Design review of a minibinder against a LAGLIDADG homing endonuclease

The starting design was a helical minibinder of 91 residues, set against a LAGLIDADG family homing endonuclease from an Elusimicrobiota bacterium. Its third and fourth helices and the acidic loop between them lay across the target's strands and neighbouring loops, a surface rich in arginine. All structures here were predicted, and every binding outcome was computed from those models rather than measured.

Target sequence: MAASSNVKTPQLENSNAATLSQEYVTGICEGLASFTYSRNGNGINLRFSLRLQENDRSLLFSLMRFFGVGNVYHSSPGAGASSDRGGCWYYCVSKVSDIERIIRHFELHPLMGSKARSFDVWRQMFDLKRTPRKADTAALFELAAKLSTLSRRRPATRSRAGQ

Starting binder sequence: QRRLTAREFRRLVAAFAASIPRDLSRRETVRRFKGVARALRRRQGFGASAAAEDDFEELLASLDEDAVDEEEEDLEDAMLDDFLERFRRRA

Co-folded model of the target and the binder:
Amino acid sequence: MAASSNVKTPQLENSNAATLSQEYVTGICEGLASFTYSRNGNGINLRFSLRLQENDRSLLFSLMRFFGVGNVYHSSPGAGASSDRGGCWYYCVSKVSDIERIIRHFELHPLMGSKARSFDVWRQMFDLKRTPRKADTAALFELAAKLSTLSRRRPATRSRAGQ
Amino acid sequence: QRRLTAREFRRLVAAFAASIPRDLSRRETVRRFKGVARALRRRQGFGASAAAEDDFEELLASLDEDAVDEEEEDLEDAMLDDFLERFRRRA
Repeated sequence: MAASSNVKTPQLENSNAATLSQEYVTGICEGLASFTYSRNGNGINLRFSLRLQENDRSLLFSLMRFFGVGNVYHSSPGAGASSDRGGCWYYCVSKVSDIERIIRHFELHPLMGSKARSFDVWRQMFDLKRTPRKADTAALFELAAKLSTLSRRRPATRSRAGQ
Repeated sequence: QRRLTAREFRRLVAAFAASIPRDLSRRETVRRFKGVARALRRRQGFGASAAAEDDFEELLASLDEDAVDEEEEDLEDAMLDDFLERFRRRA
């Protein structure tokens, strides 16, 4: 009982959503995936994530089953939830050994749009983390800055070229 | 300093989770978590229960004190809330 009662969503569509095609996964990631990082002092940790609304949360669990790694998290709706019923959900992969699974998928089934450039920088960051050397710290932060610019997630307002 | 058992580790994390003021900012909550984690790491030896310590270490590695992206902050808050909820249920 205690070991098997953990999953709360499989009752709805477990039979079909368990097997996503490789190309389907690449397709939805082209539109929705985020290849980012978190910064903790002088450390950088890679992050792969997708955010979906409540009505699509089962797709995040299917992605987690497809990759075999990562976690799904719920972000509760805010105080102004007059129409919202369940908030947002995230699929997130951040453990270094798990990131390798993500990279292998996209090396075999490439992204083709703007996310391909972000993925390439993100993969280079992974390679630097796998081969730790003192000089690589500066290179890693340089790649992180490039990735932030490509993602347009941060306010990239007027970086004042060359200043 | 002697090593923590898995039971001692869970009790310390649960006591910490219960002590967090509800009105504390998420940034300050993360900072306090990292301070506790640093103290726990100094005890070394991991206790017998590596699974709970691994989950805690993974959470800490994924948090970004300087995150400026609203989506990243929202995700990190969701991760922290999920972790705290697990321990509060067991307190």

On the binder's fourth helix, L75 rested against target R47, Y90 and C92, while M79 and D82 met target Y73. Binder D69, E71, E72 and E76 formed salt bridges among target R47, R51, R153 and R154. The end of the third helix offered backbone hydrogen bonds to target S38, N45 and R47.

The first mutant was A61G+F87Y. Binder A61, in the third helix, had hydrogen-bonded through its backbone to target N45, while F87, in the fourth, had no consistent contact. The predicted effect on binding was positive, and the mutant became the current lead. G61 kept its bond and took over the one to target S38 from binder S62, although the salt bridges from binder E71 to target R153 and binder E72 to target R154 disappeared. Glycine may have let the backbone settle against the strand, but neither change was tested alone.

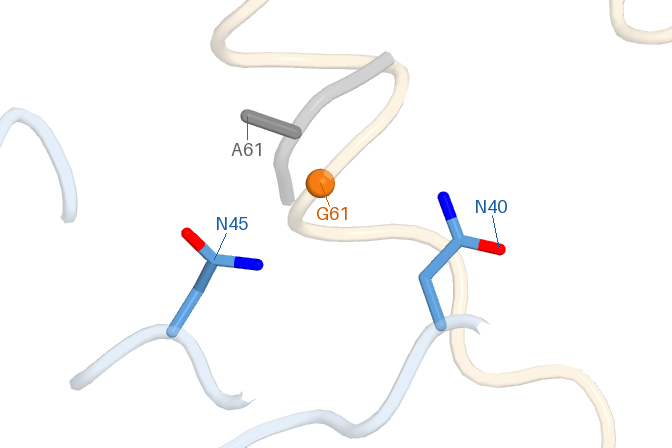
Binder A61G near target N40 and N45, with the old side chain gray, the new one orange and target residues blue. The close-ups each come from a single predicted structure, whose polar contacts are dashed; the text goes by what most predictions agree on, which may be fewer bonds.

E71L+D82N removed acids from the fourth helix, where E71 had lain against target R51 and Y90, and D82 against target Y73. In predicted binding, the mutant fell far below the current lead and was dropped. It could not be placed reliably on the target, so its contacts were unknown. Losing negative charge opposite a basic surface was a plausible cause.

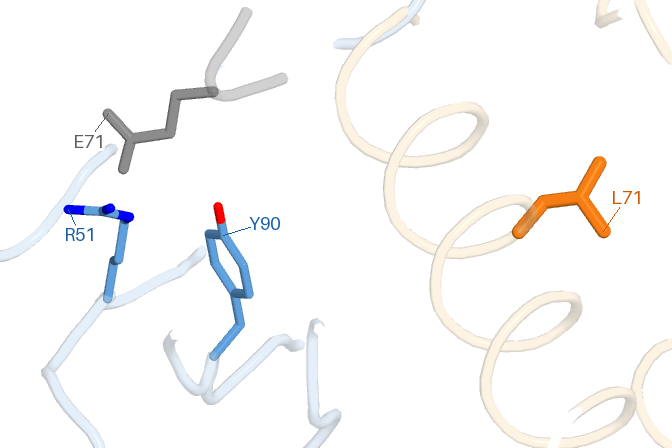
Binder E71L near target R51 and Y90, with the mutant laid onto the earlier design's pose.

L60V shortened a third-helix residue whose backbone had hydrogen-bonded to target N40. The models suggested that this mutant might well bind more tightly than the current lead, and it was carried forward. V60 only grazed N40, but binder K34 gained a hydrogen bond to it. Target R39 gained a salt bridge from binder D64 and exchanged a backbone bond with binder E65 for one with D66. The benefit therefore seemed indirect, perhaps through a better seating of the nearby loop.

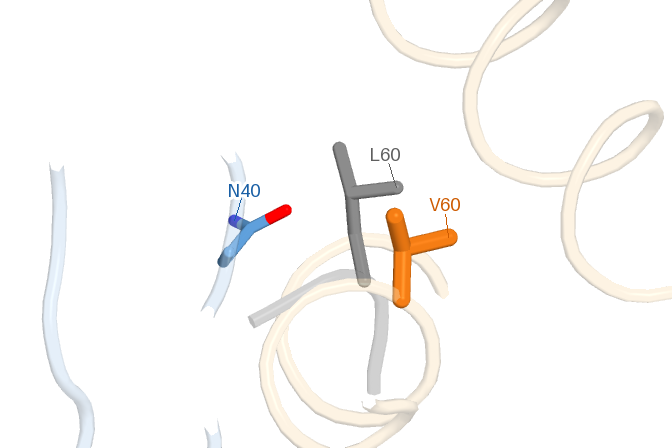
Binder L60V beside target N40.

A67E+D82E changed a loop alanine that had brushed target R39 and lengthened the acid resting on target Y73. The computed verdict was neutral, and neither change was kept. E67 found no lasting partner, and E82 stayed on Y73. The binder shifted, with its E65 engaging R39 as D64 lost its salt bridge and D66 its backbone bond, which looked like an even trade.

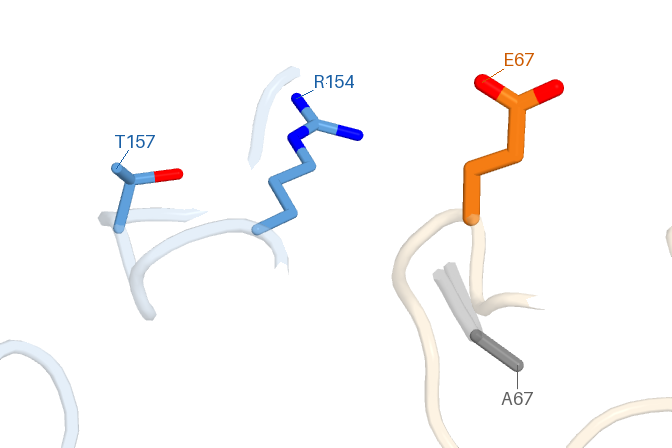
Binder A67E with target R154 and T157.

L75R+E76D altered neighbours on the fourth helix. L75 had sat against target R47, Y90 and C92, and E76 had both leaned on R47 and formed a salt bridge with it. Swapping in the pair was predicted to leave a far weaker binder, so the current lead stood. R75 still touched Y90 and C92 and hydrogen-bonded to target S49, but brought positive charge close to R47. D76 kept the salt bridge, while the binder moved and its D64 let go of target R39. Repulsion was a likely cause, though the shorter acid may have contributed.

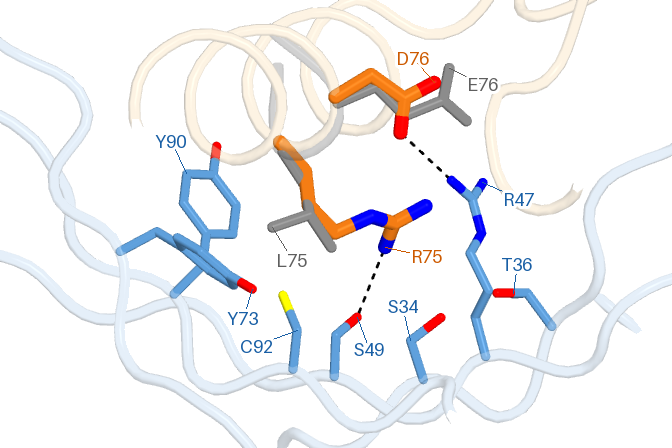
Binder L75R+E76D among target residues including R47, S49, Y90 and C92.

In D69N+A78L, the original loop aspartate had formed a salt bridge with target R153, and the fourth-helix alanine had touched target S75. The modelled effect on binding was negative, and the pair was set aside. N69 only skimmed target R153, P155 and A156. L78 spread across target Y73, H74, S75 and Y90, while binder L75 left target R47 and picked up Y73. Either the added packing failed to repay the lost charge pair, or the bulk itself may have disturbed the helix's fit.

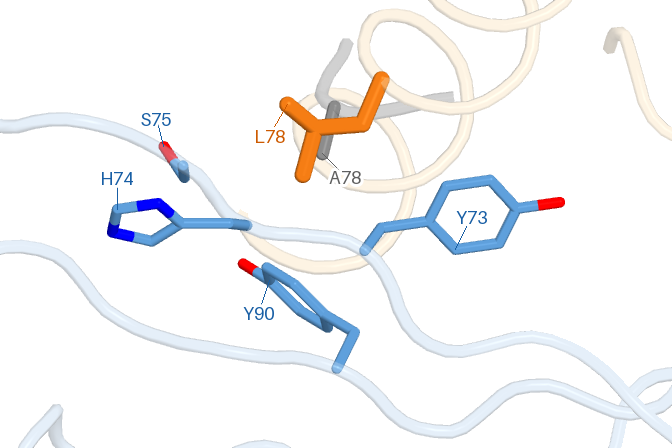
Binder A78L with target Y73, H74, S75 and Y90.

D66Q replaced a loop acid whose backbone had hydrogen-bonded to target R39. Its predicted binding paralleled that of the current lead, which kept D66. Q66 preserved the backbone bond and added packing and hydrogen bonding to R39, while binder E72 lost its hydrogen bond to target T36. A position working mainly through its backbone could reasonably tolerate the loss of charge.

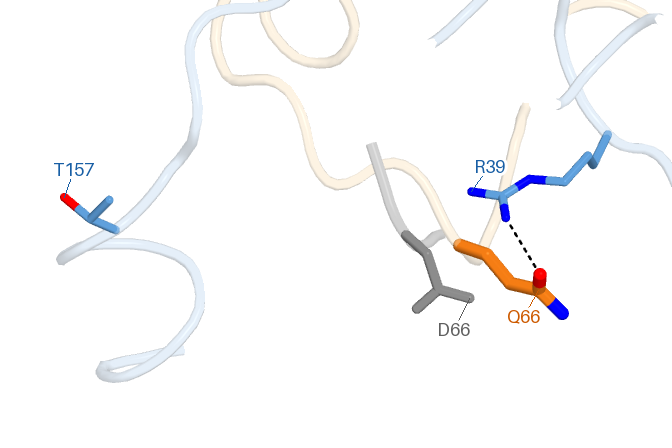
Binder D66Q with target R39 and T157.

V68E+E72D came next. Loop residue V68 had rested on target R154, and E72, in the fourth helix, had touched and hydrogen-bonded to target T36 while pairing with target R47. By prediction, this mutant might well bind more tightly than the current lead, and both changes were adopted. E68 formed a salt bridge with target R39, and D72 kept the one with R47 but gave up T36. The new charge pair was an attractive explanation, although the shorter acid could also have helped.

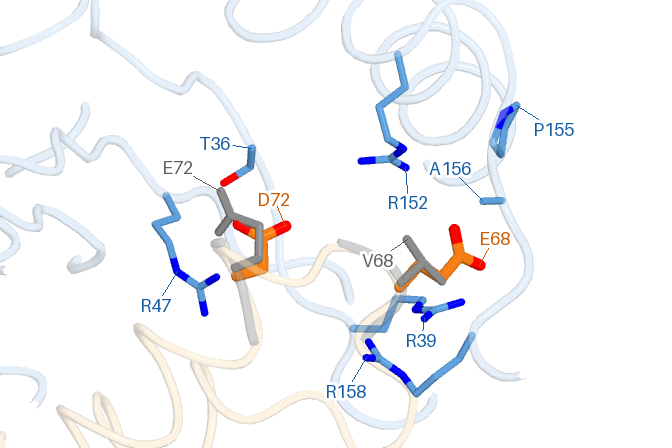
Binder V68E+E72D among target residues including T36, R39, R47 and A156.

V60M+E71N changed the valine at the edge of target N40 and the glutamate that lay against target R51 and Y90, salt-bridged to R51. The computed verdict was a large loss, and the mutant was discarded. M60 remained peripheral, N71 hardly reached R51 or Y90, and binder E68 lost its salt bridge to target R39. As with E71L, the result suggested a need for glutamate's charge and reach, but both mutants carried a second change.

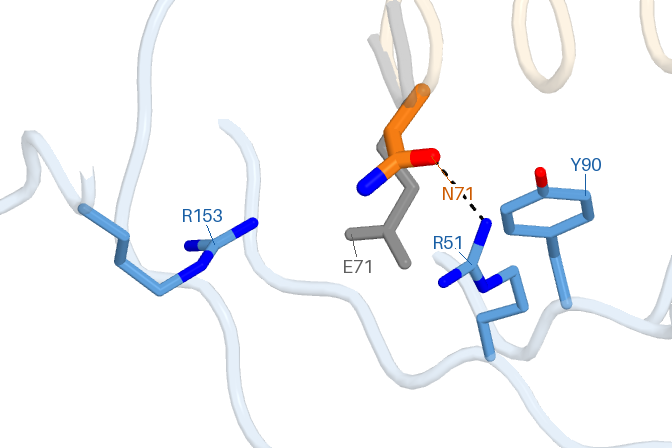
Binder E71N with target R51, Y90 and R153.

E68Y+M79Y put tyrosines in place of the loop acid paired with target R39 and the fourth-helix methionine, which had met target Y73 in the starting design. The swap was expected to give a much weaker binder and was not retained. No dependable bound arrangement emerged. The lost salt bridge or crowding by either ring could have been responsible, but there were no contacts to judge by.

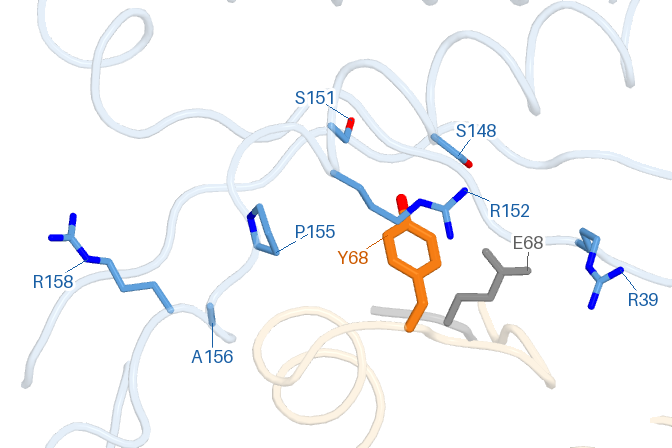
Binder E68Y among target residues including R39, P155, A156 and R158.

A50S+R89A changed a loop residue and one late in the fourth helix, neither in regular contact with the target. The effect on predicted binding was positive, and this mutant became the current lead. The new residues also stayed off the interface. Elsewhere, binder K34 gained packing against target N40, and binder E58 lost a hydrogen bond to the backbone of target K95. These contacts did not explain the gain.

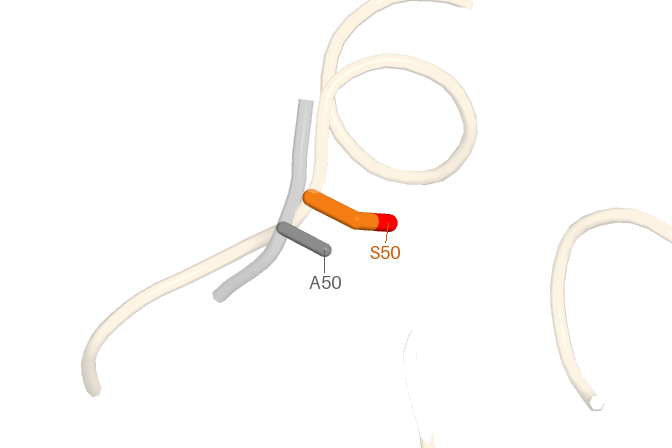
Binder A50S, with no target residue close enough to be drawn.

V60L+D72E restored the starting residues at both positions. V60 had lightly touched target N40, and D72 by now rested on target T36 with salt bridges to target R47 and R153. The mutant's modelled binding underperformed the current lead, so V60 and D72 stayed. L60 remained marginal, and E72 made only glancing contact with the aspartate's partners. The binder shifted, and its D64, D66 and E68 lost polar links to target R39. The shorter side chains apparently let loop and helix engage together.

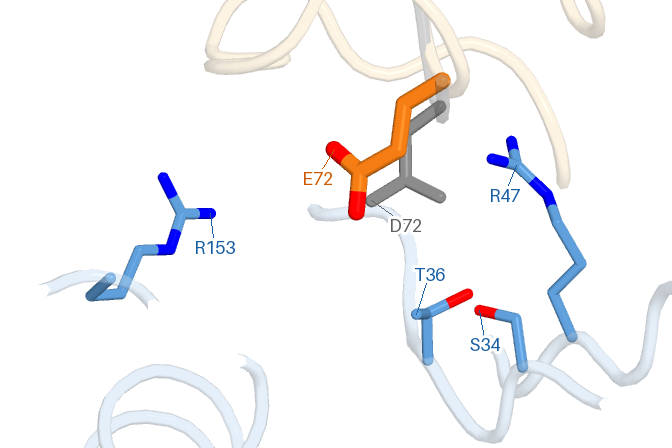
Binder D72E with target S34, T36, R47 and R153.

T29S+D82A combined a second-helix position that had no persistent contact with the acid lying on target Y73. The prediction was that it might well bind less tightly than the current lead, and it was left behind. S29 stayed clear of the target and A82 still touched Y73, but the binder moved. Its K34 lost packing on target N40, and its E68 lost links to target R39 and A156. Since glutamate had been tolerated and asparagine had appeared in a losing pair, position 82 may favor an acid, though no mutant isolated it.

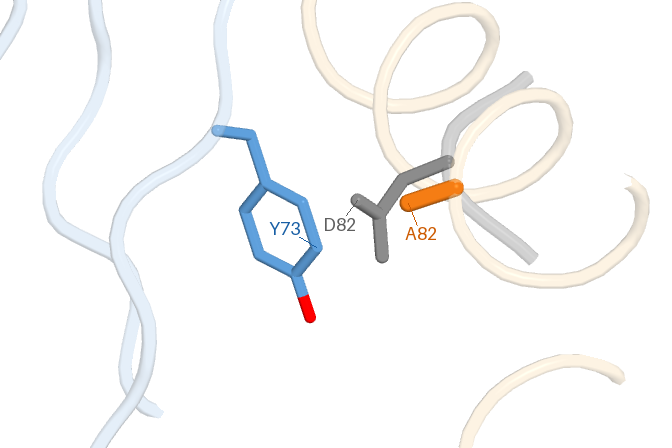
Binder D82A beside target Y73.

In F46A+D74E, the loop phenylalanine had no stable target partner, whereas D74, in the fourth helix, had hydrogen-bonded to target S75 and Y90. The predicted verdict was neutral, leaving the current lead in place. A46 remained off the interface. E74 kept the Y90 bond, touched S75 without hydrogen bonding, and reached target R51 for a salt bridge. One polar interaction seemed to have substituted for another.

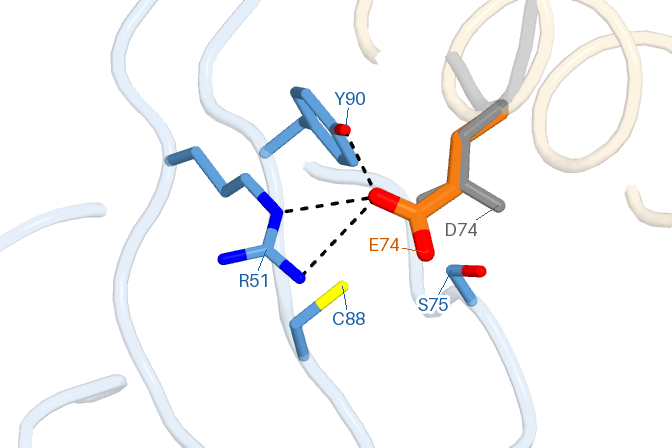
Binder D74E with target R51, S75, C88 and Y90.

A15S added a hydroxyl to a first-helix residue with no sustained target contact. Swapping it in was predicted to leave an equally good binder, and it was not carried forward. S15 made no lasting contact either, and the interface was unchanged, as would suit a small change away from the binding face.

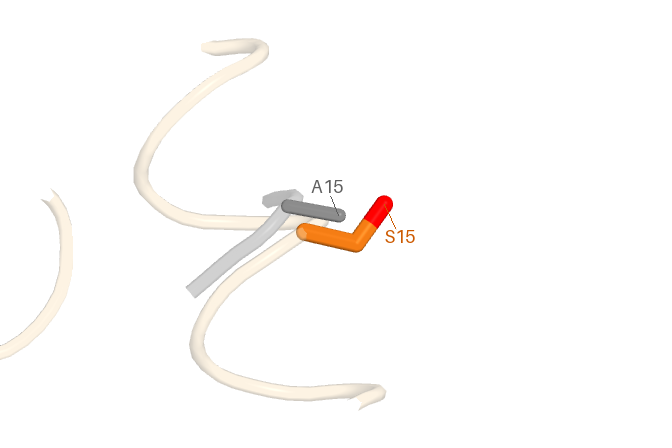
Binder A15S, with no target residue near enough to show.

S62K changed a third-helix serine whose backbone had hydrogen-bonded to target R47. The computed effect on binding was strongly negative, and serine was retained. K62 lay against R47, bringing like charges together. The binder shifted, its K34 losing target N40 and its G61 losing target S38, while its E65 picked up target S38 and N45. Repulsion, perhaps compounded by bulk, probably displaced the helix.

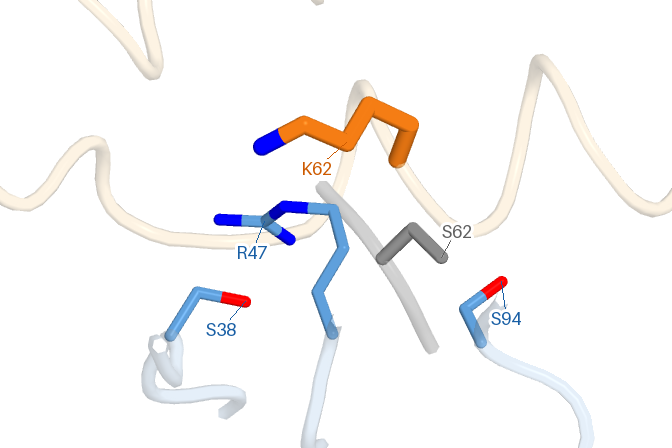
Binder S62K with target S38, R47 and S94.

The best design overall carried A50S+L60V+A61G+V68E+E72D+F87Y+R89A. It was predicted to bind far better than the starting design, and its interface was modelled with confidence.

Final binder sequence: QRRLTAREFRRLVAAFAASIPRDLSRRETVRRFKGVARALRRRQGFGASSAAEDDFEELVGSLDEDAEDEEDEDLEDAMLDDFLERYRARA

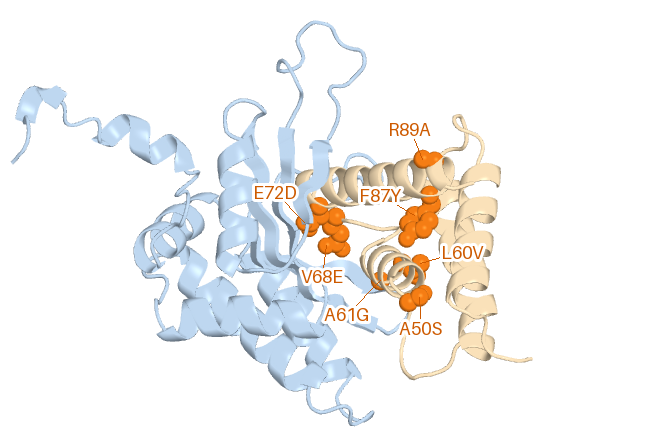
The final complex, with the target pale blue, the binder pale orange and side chains that differ from the start as orange spheres.

The predictions favored an acidic loop and helix surrounding a small hydrophobic patch. Binder L75 lay on target R47, Y90 and C92, with A78 on target S75 and M79 and D82 on target Y73. Around them, binder D64 and E68 paired with target R39, binder D69, E71 and D72 with target R153, and binder D72 and E76 with target R47. In the final model, binder E70 also paired with target R154, and E73 and D77 with target R158, though these positions were never varied.

On the binder, the models preferred valine at 60 and serine over lysine at 62. On the less certain evidence of paired changes, they favored glycine at 61, glutamate at 68 and 71, aspartate at 69 and 72, leucine at 75 and either acid at 74 and 82. The clearest thing to avoid was positive charge beside target R47. Removing acids that paired with target arginines, or enlarging binder positions 78 and 79, also accompanied weaker predicted binding, and extra contacts alone were no guarantee of a gain.